# Designing a minibinder for a Sporichthya acyl carrier protein

A serine, the kind of residue on which acyl carrier proteins hold their phosphopantetheine arm, marks this largely helical site. The target is the acyl carrier protein of Sporichthya, and the binder is a 73-residue minibinder. All structures and changes in binding described here come from computation, not measurement.

Target sequence: MTTDARISADAEVLDVVRRLITEVVGEEYLLDLEIGRETSFEDDLEMESIEFVKFGSRLTAHYGGGVDFAAFLADKDLDEIIEMRVGTVVDYVIAATS

Starting binder: MKKRKYTYASLLRMFRDLRDYLLEKEELAAEAGALGAEELEIIEEEIRLAMIFLRQFRAEIEYMRKEEEEEAQ

A model of the two together, with the target as the first chain:
């Protein structure tokens, strides 16, 4: 993947992740928050396990067989999941779809 | 005493809430003809993800219980 293609893929995946997060938590909870790679799912977005489950399922459905979010989480402990940032998910999606 | 993002009580609440959510989704998926194939795939994936969280909550609850017992001795 070229540097320009990686920058475009990063931006495209981040836009998808933003949209899916918005669908799960609601637009009204995000009015003053810009979601970026450093945004924490729990600390910044206040997403708990149910919202994260909804997000993960939608993410997997969007990208299809290349992305398996349940498998991605299966090797992580609770602290790693709770502390996860949006950028970690973006990186995973890019790797899984390349 | 270390500060945690969660307590024993909050982990039990999260476990219970997610368990109840999972049970609701399993009942919905079991109703043949109520959902299309795409909707069923979404629910099945939610169930897979929820099971990962439930296992992690249970493991952490057990770890906290063991810490409390060791401090009491």

Each candidate is made from the best design so far and compared with it. Mutations are always in the binder.

1. Suppose Glu46Gln+Leu49Pro+Glu60Leu is introduced: what happens to binding? It is predicted to weaken greatly. Leu49, in the binder's second helix, originally nestles among target Val53, Gly56, Ser57, Phe69 and Ala70, while Glu46 meets target Val53 and Ser57, and Glu60 meets target Leu78. The candidate has no reliable bound structure. A helix-breaking proline is the likeliest cause, though it is not tested alone.

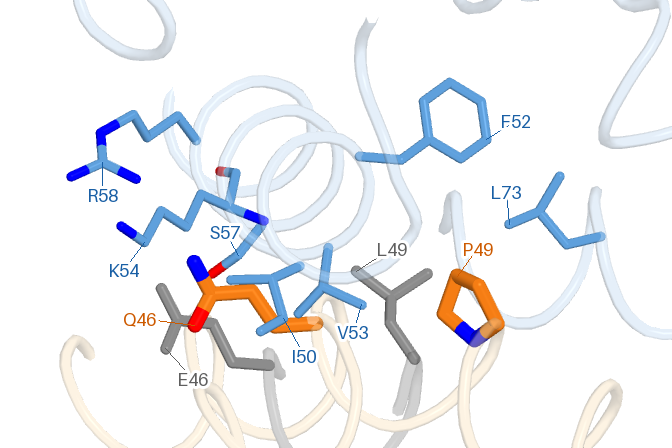
Leu49Pro and Glu46Gln overlaid on the earlier pose near target Val53 and Ser57, with old side chains gray, new ones orange and target residues blue. These views use one predicted model apiece and draw its polar contacts as dashes; the text counts only contacts that most of the models share.

2. Should Phe53Leu be expected to bind worse? No, it should bind better, and it is carried forward. The second-helix phenylalanine touches target Ser49, Phe52, Val53 and Ile81, whereas leucine keeps only Ile81. Binder Glu46 gains target Lys54, and binder Gln56 loses its hydrogen bond to target Leu78. The contacts do not explain the gain; perhaps a smaller hydrophobic group fits more comfortably.

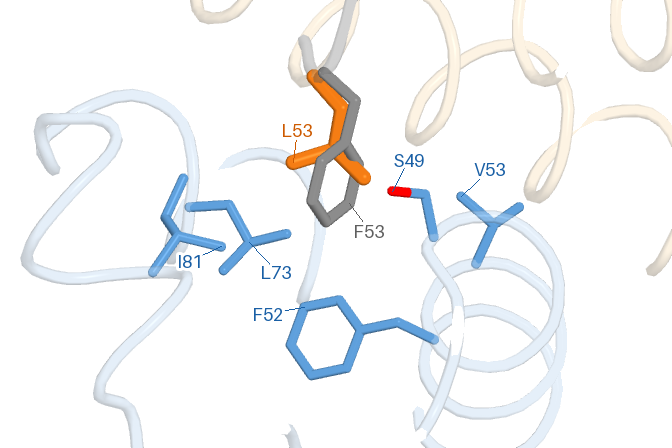
Phe53Leu beside target Ser49, Phe52, Val53 and Ile81.

3. With Tyr21Phe+Glu45Asp+Ile61Met, does the binder become less sticky? No, it is modelled as about equally sticky. In the first helix, Phe21 keeps the tyrosine's contacts with target Ile50 and Lys54 and adds Val53. The shorter Asp45 keeps target Ser57 but leaves Thr60 and the like-charged Asp68. Position 61 makes no lasting contact either way.

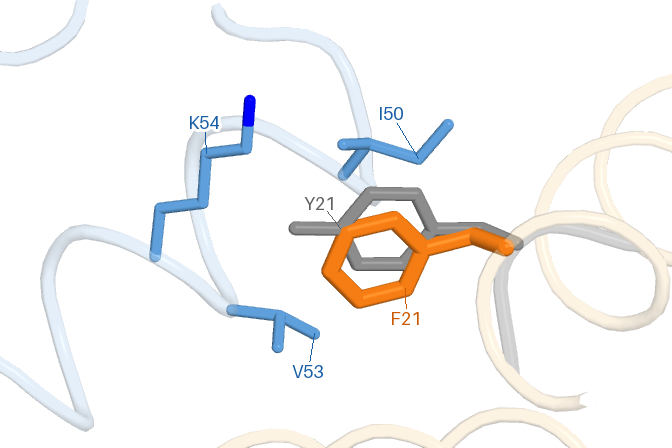
Tyr21Phe beside target Ile50, Val53 and Lys54.

4. Is Glu46Lys+Phe57Val+Glu60Arg a poorer binder? Yes, it is predicted to be far poorer, with no dependable bound arrangement. Lysine replaces a glutamate lying against target Lys54, which may bring repulsion. Valine shrinks the ring that covers target Ser49 and Leu78, and arginine reverses another charge beside Leu78. Any of these could contribute.

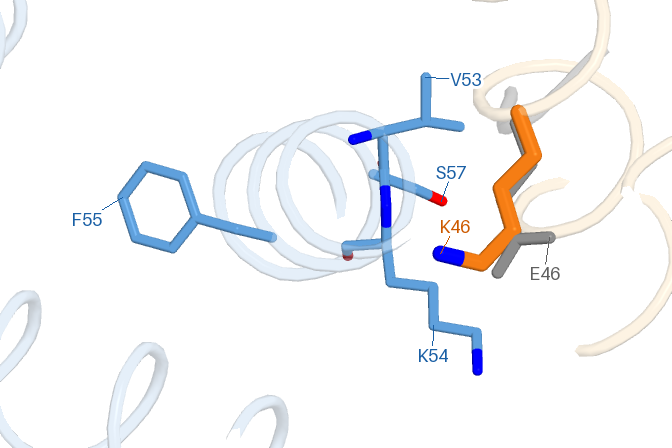
Glu46Lys overlaid on the earlier pose near target Val53, Lys54 and Ser57.

5. Does Glu45Met push affinity up or down? Neither, the model suggests. Methionine lies against target Ser57 and Thr60 as glutamate does, without placing a negative charge near target Asp68. That apparent repulsion therefore seems to cost little.

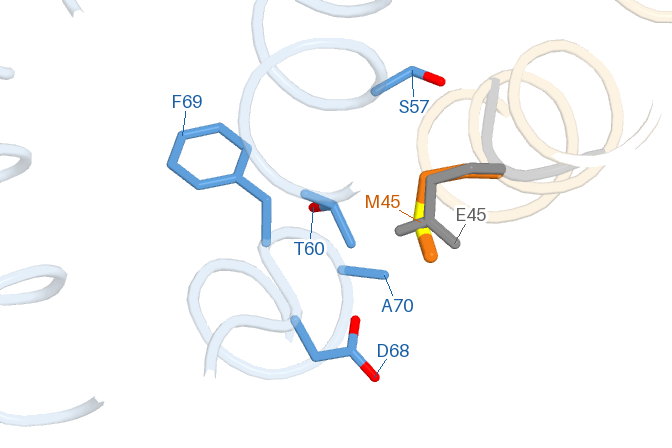
Glu45Met beside target Ser57, Thr60 and Asp68.

6. What happens if Ala34Glu is introduced? Little change is predicted. This binder loop position has no steady contact with the target before or after, so the added charge has no evident partner.

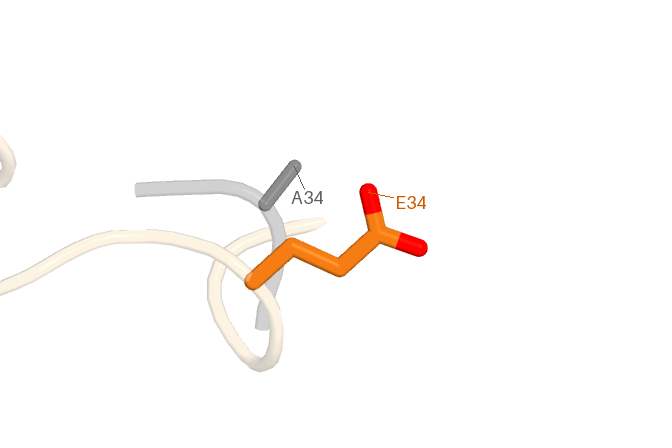
Ala34Glu, with no target residue near enough to draw.

7. Should Leu53Asn bind worse than the best design so far? Yes, far worse in the prediction. Leucine rests against target Ile81, but with asparagine the binder cannot be placed with confidence. The side chains are similar in size, so the likely problem is a polar amide in a hydrophobic patch.

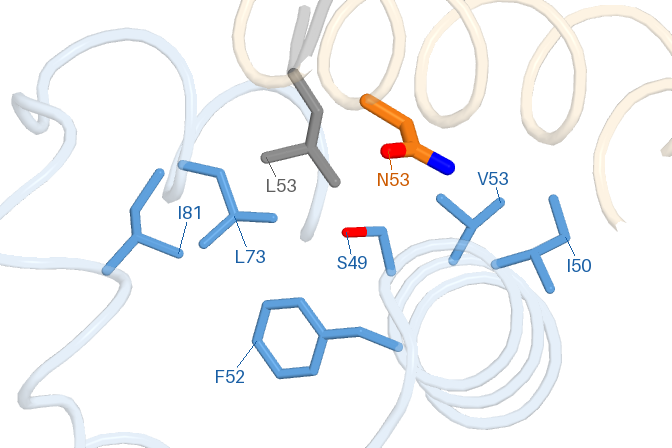
Leu53Asn beside target Phe52, Leu73 and Ile81.

8. Does Ile52Val make the binder less sticky? No, the computed binding is about the same. Valine, also in the second helix, reaches target Ala70, Leu73 and Ala74 just as isoleucine does. This nonpolar surface appears content with either branched side chain.

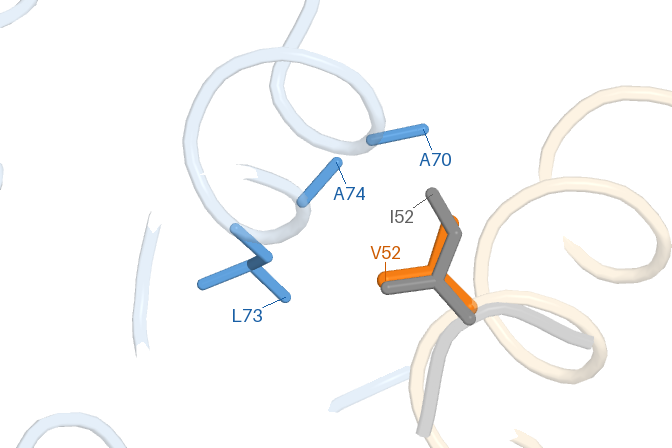
Ile52Val beside target Ala70, Leu73 and Ala74.

9. Is Glu45Pro a poorer binder? Yes, much poorer by prediction. Proline keeps target Ser57 but leaves Thr60 and Asp68, and binder Glu46 slips off target Lys54. The candidate containing Asp45 shows the same losses without a penalty, so the cause is probably proline's disruption of the helical backbone.

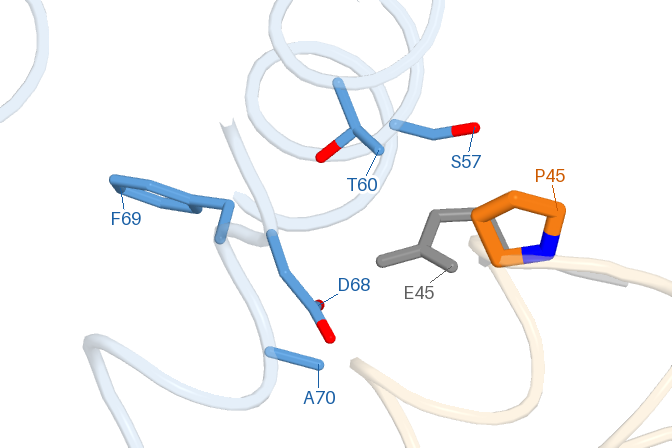
Glu45Pro beside target Ser57, Thr60 and Asp68.

10. Which way does Tyr21Thr move affinity? Down, according to the model. Threonine still touches target Ile50 but no longer reaches Lys54, and a new contact between binder Leu11 and target Leu78 does not compensate. A broad ring probably covers this part of the target helix better.

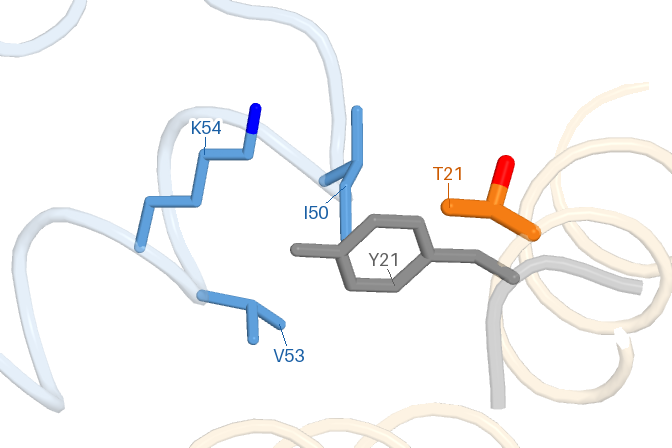
Tyr21Thr beside target Ile50, Val53 and Lys54.

11. Suppose Glu45Ala+Glu46Lys+Leu49Asn is introduced: how does binding respond? It is expected to weaken sharply, and no trustworthy complex emerges. Alanine shortens the side chain facing target Ser57 and Thr60, lysine again approaches target Lys54, and asparagine puts a polar group against target Val53 and Phe69. Their separate effects are unknown.

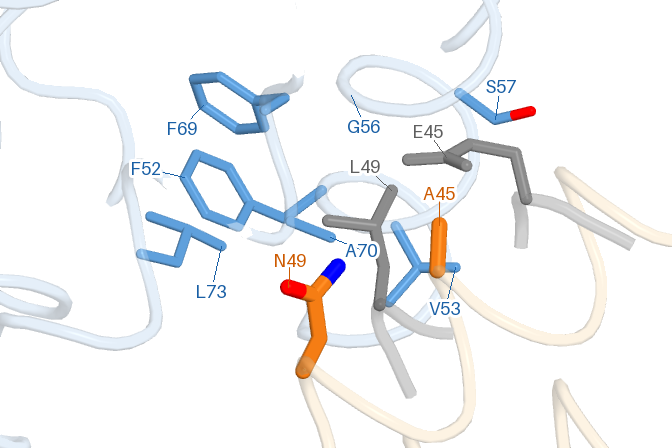
Leu49Asn and Glu45Ala overlaid on the earlier pose near target Val53, Ser57 and Phe69.

12. Should Met14Gln be expected to bind worse? No, it should bind about the same. The first-helix methionine only grazes target Ser49, whereas glutamine forms a hydrogen bond to its backbone. That bond may merely replace one with water, and binder Glu46 also loses target Lys54.

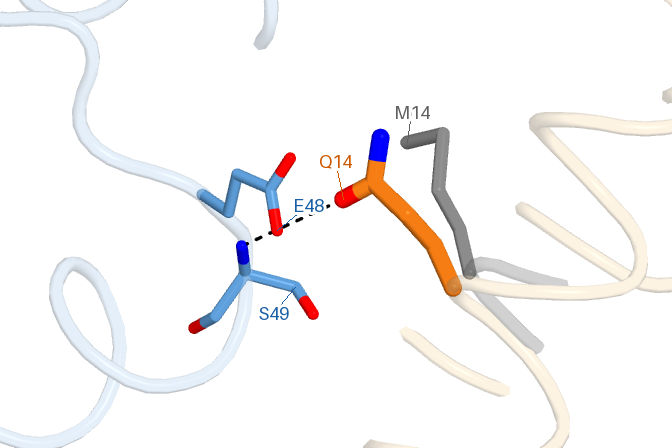
Met14Gln beside target Glu48 and Ser49.

13. With Leu49Ile+Ile52Val+Gln56Arg, is the binder less sticky? No, it is predicted to be stickier, and all three mutations are carried forward. Ile49 keeps leucine's partners, while Val52 keeps target Ala70 and Leu73 but loses Ala74. Arg56 retains glutamine's hydrogen bond to the target Lys76 backbone and its contact with Leu78, gives up Asp77, and adds a bond to the Ala74 backbone. Arginine's long reach and multiple donors suit backbone carbonyls. Ile52Val alone changes little, but the credit here cannot be assigned to one mutation.

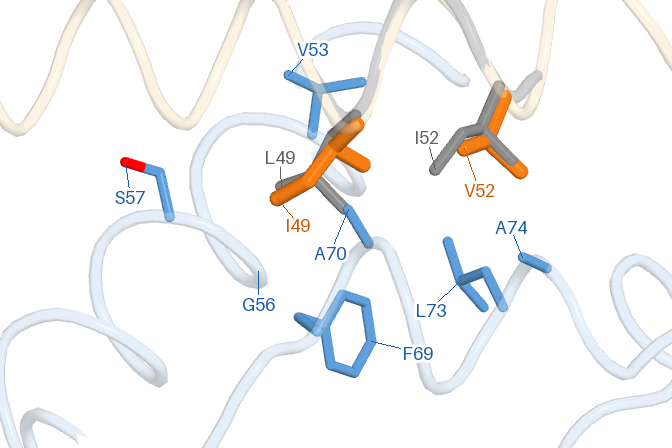
Leu49Ile and Ile52Val beside target Val53, Phe69, Ala70 and Leu73.

14. Is Leu18Ile+Glu45Ala+Ala50Arg a poorer binder? Yes, the prediction is far poorer, with no reliable placement on the target. Beforehand, binder Leu18 touches target Ile50, Glu45 meets target Ser57 and Thr60, and Ala50 sits against target Val53. A bulky, charged arginine may not fit in alanine's space, although the other mutations may share the blame.

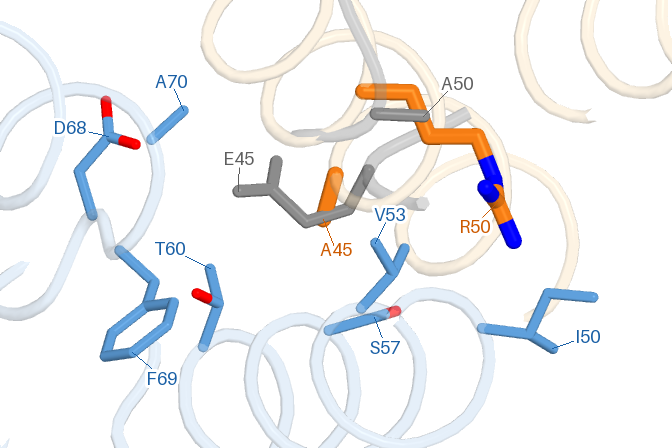
Glu45Ala and Ala50Arg overlaid on the earlier pose near target Val53, Ser57 and Thr60.

15. Does Asp17Arg+Leu28Met+Ile43Val raise or lower affinity? Neither, by the computed result. Asp17, in the first helix, just brushes target Ile50, while arginine forms a salt bridge with target Glu48. Such pairs often add little when exposed to water. Positions 28 and 43 stay clear of the target.

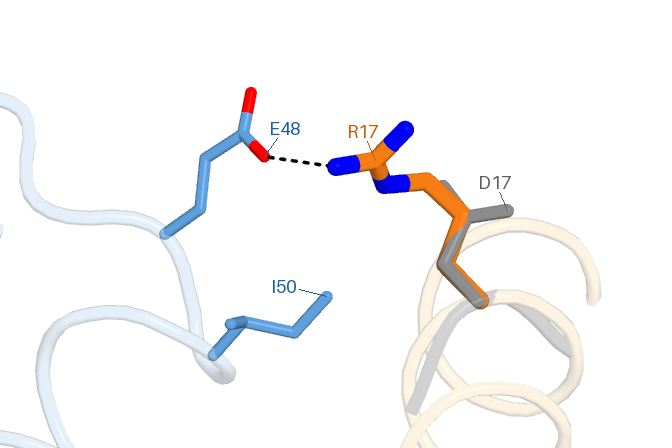
Asp17Arg beside target Glu48 and Ile50.

16. What would Leu23Ala+Ala32Pro+Met51Lys do to binding? The model expects little change. None of these positions holds a steady contact with the target before or after. This proline falls in a loop, which probably accommodates it more easily than a helix does.

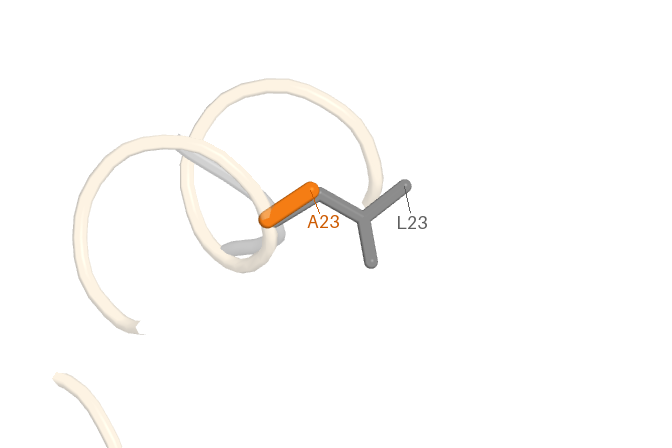
Leu23Ala, with no target residue near enough to draw.

17. Should Tyr21Phe on its own bind worse? No, it is predicted to bind about the same. The ring keeps target Ile50 and Lys54 and adds Val53, while binder Lys5 loses target Glu83. Set beside the threonine result, this suggests that the ring matters more than the hydroxyl.

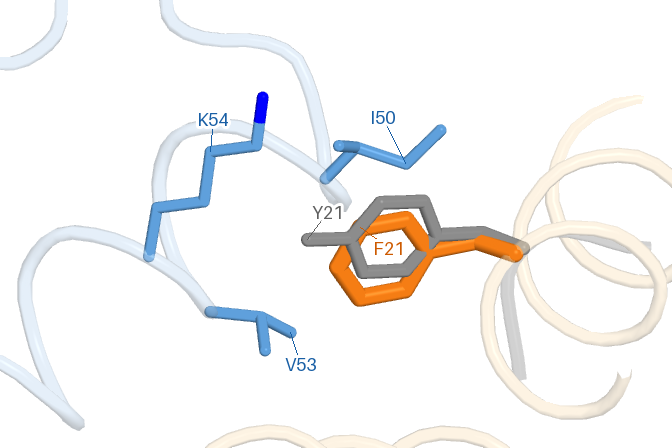
Tyr21Phe beside target Ile50, Val53 and Lys54.

18. Does Tyr6Phe+Leu18Tyr+Leu53His leave the binder less sticky? Yes, far less in the model. Phe6 keeps target Leu78 and Ile82 but loses the hydrogen bond to Asp79, and neighboring binder Lys5 loses its salt bridge to target Asp43. His53 trades target Leu73 and Ile81 for Phe52. Tyr18 extends from target Ile50 to Val53 and the Ser49 backbone, and binder Arg48 gains a salt bridge to target Asp68, but these additions do not compensate. Polarity at position 53 is a plausible cause, as with asparagine, though it is not isolated here.

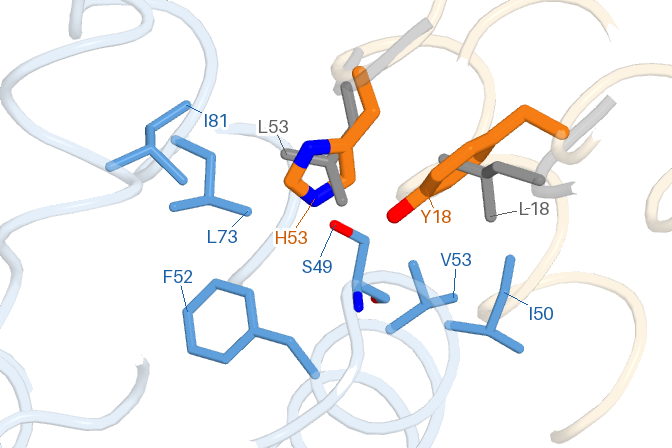
Leu53His and Leu18Tyr beside target Ser49, Ile50, Phe52 and Ile81.

The best design overall is candidate 13, carrying Leu49Ile+Ile52Val+Phe53Leu+Gln56Arg. It is predicted to bind far better than the starting binder, with a confidently modelled interface.

Final binder: MKKRKYTYASLLRMFRDLRDYLLEKEELAAEAGALGAEELEIIEEEIRIAMVLLRRFRAEIEYMRKEEEEEAQ

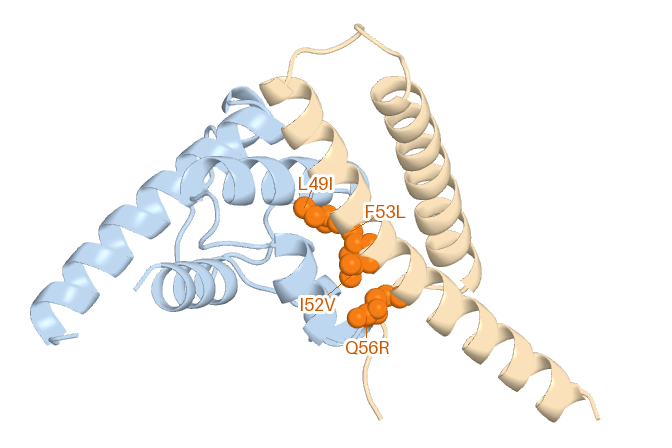
The whole final complex, with the target pale blue, the binder pale orange and side chains that differ from the start as orange spheres.

What, then, does this target want? The predictions favor an unbroken second helix with a nonpolar face: isoleucine or leucine at binder position 49 against target Val53 and Phe69, valine or isoleucine at 52 against target Ala70 and Leu73, and leucine at 53 against target Leu73 and Ile81. They also favor an aromatic ring at binder position 21, over target Ile50 and Lys54. The best design adds Arg56, bonded to the target backbone, and retains Lys5, Tyr6, Leu18, Glu46, Ala50 and Phe57, whose individual contributions remain untested.

The predictions argue against proline at binder position 45, a polar residue at 53 and a small one at 21. Proline or asparagine at 49, lysine at 46 and arginine at 50 are suspect too, but appear only in combinations. Extra polar contacts from positions 14 and 17 bring no evident gain in predicted binding.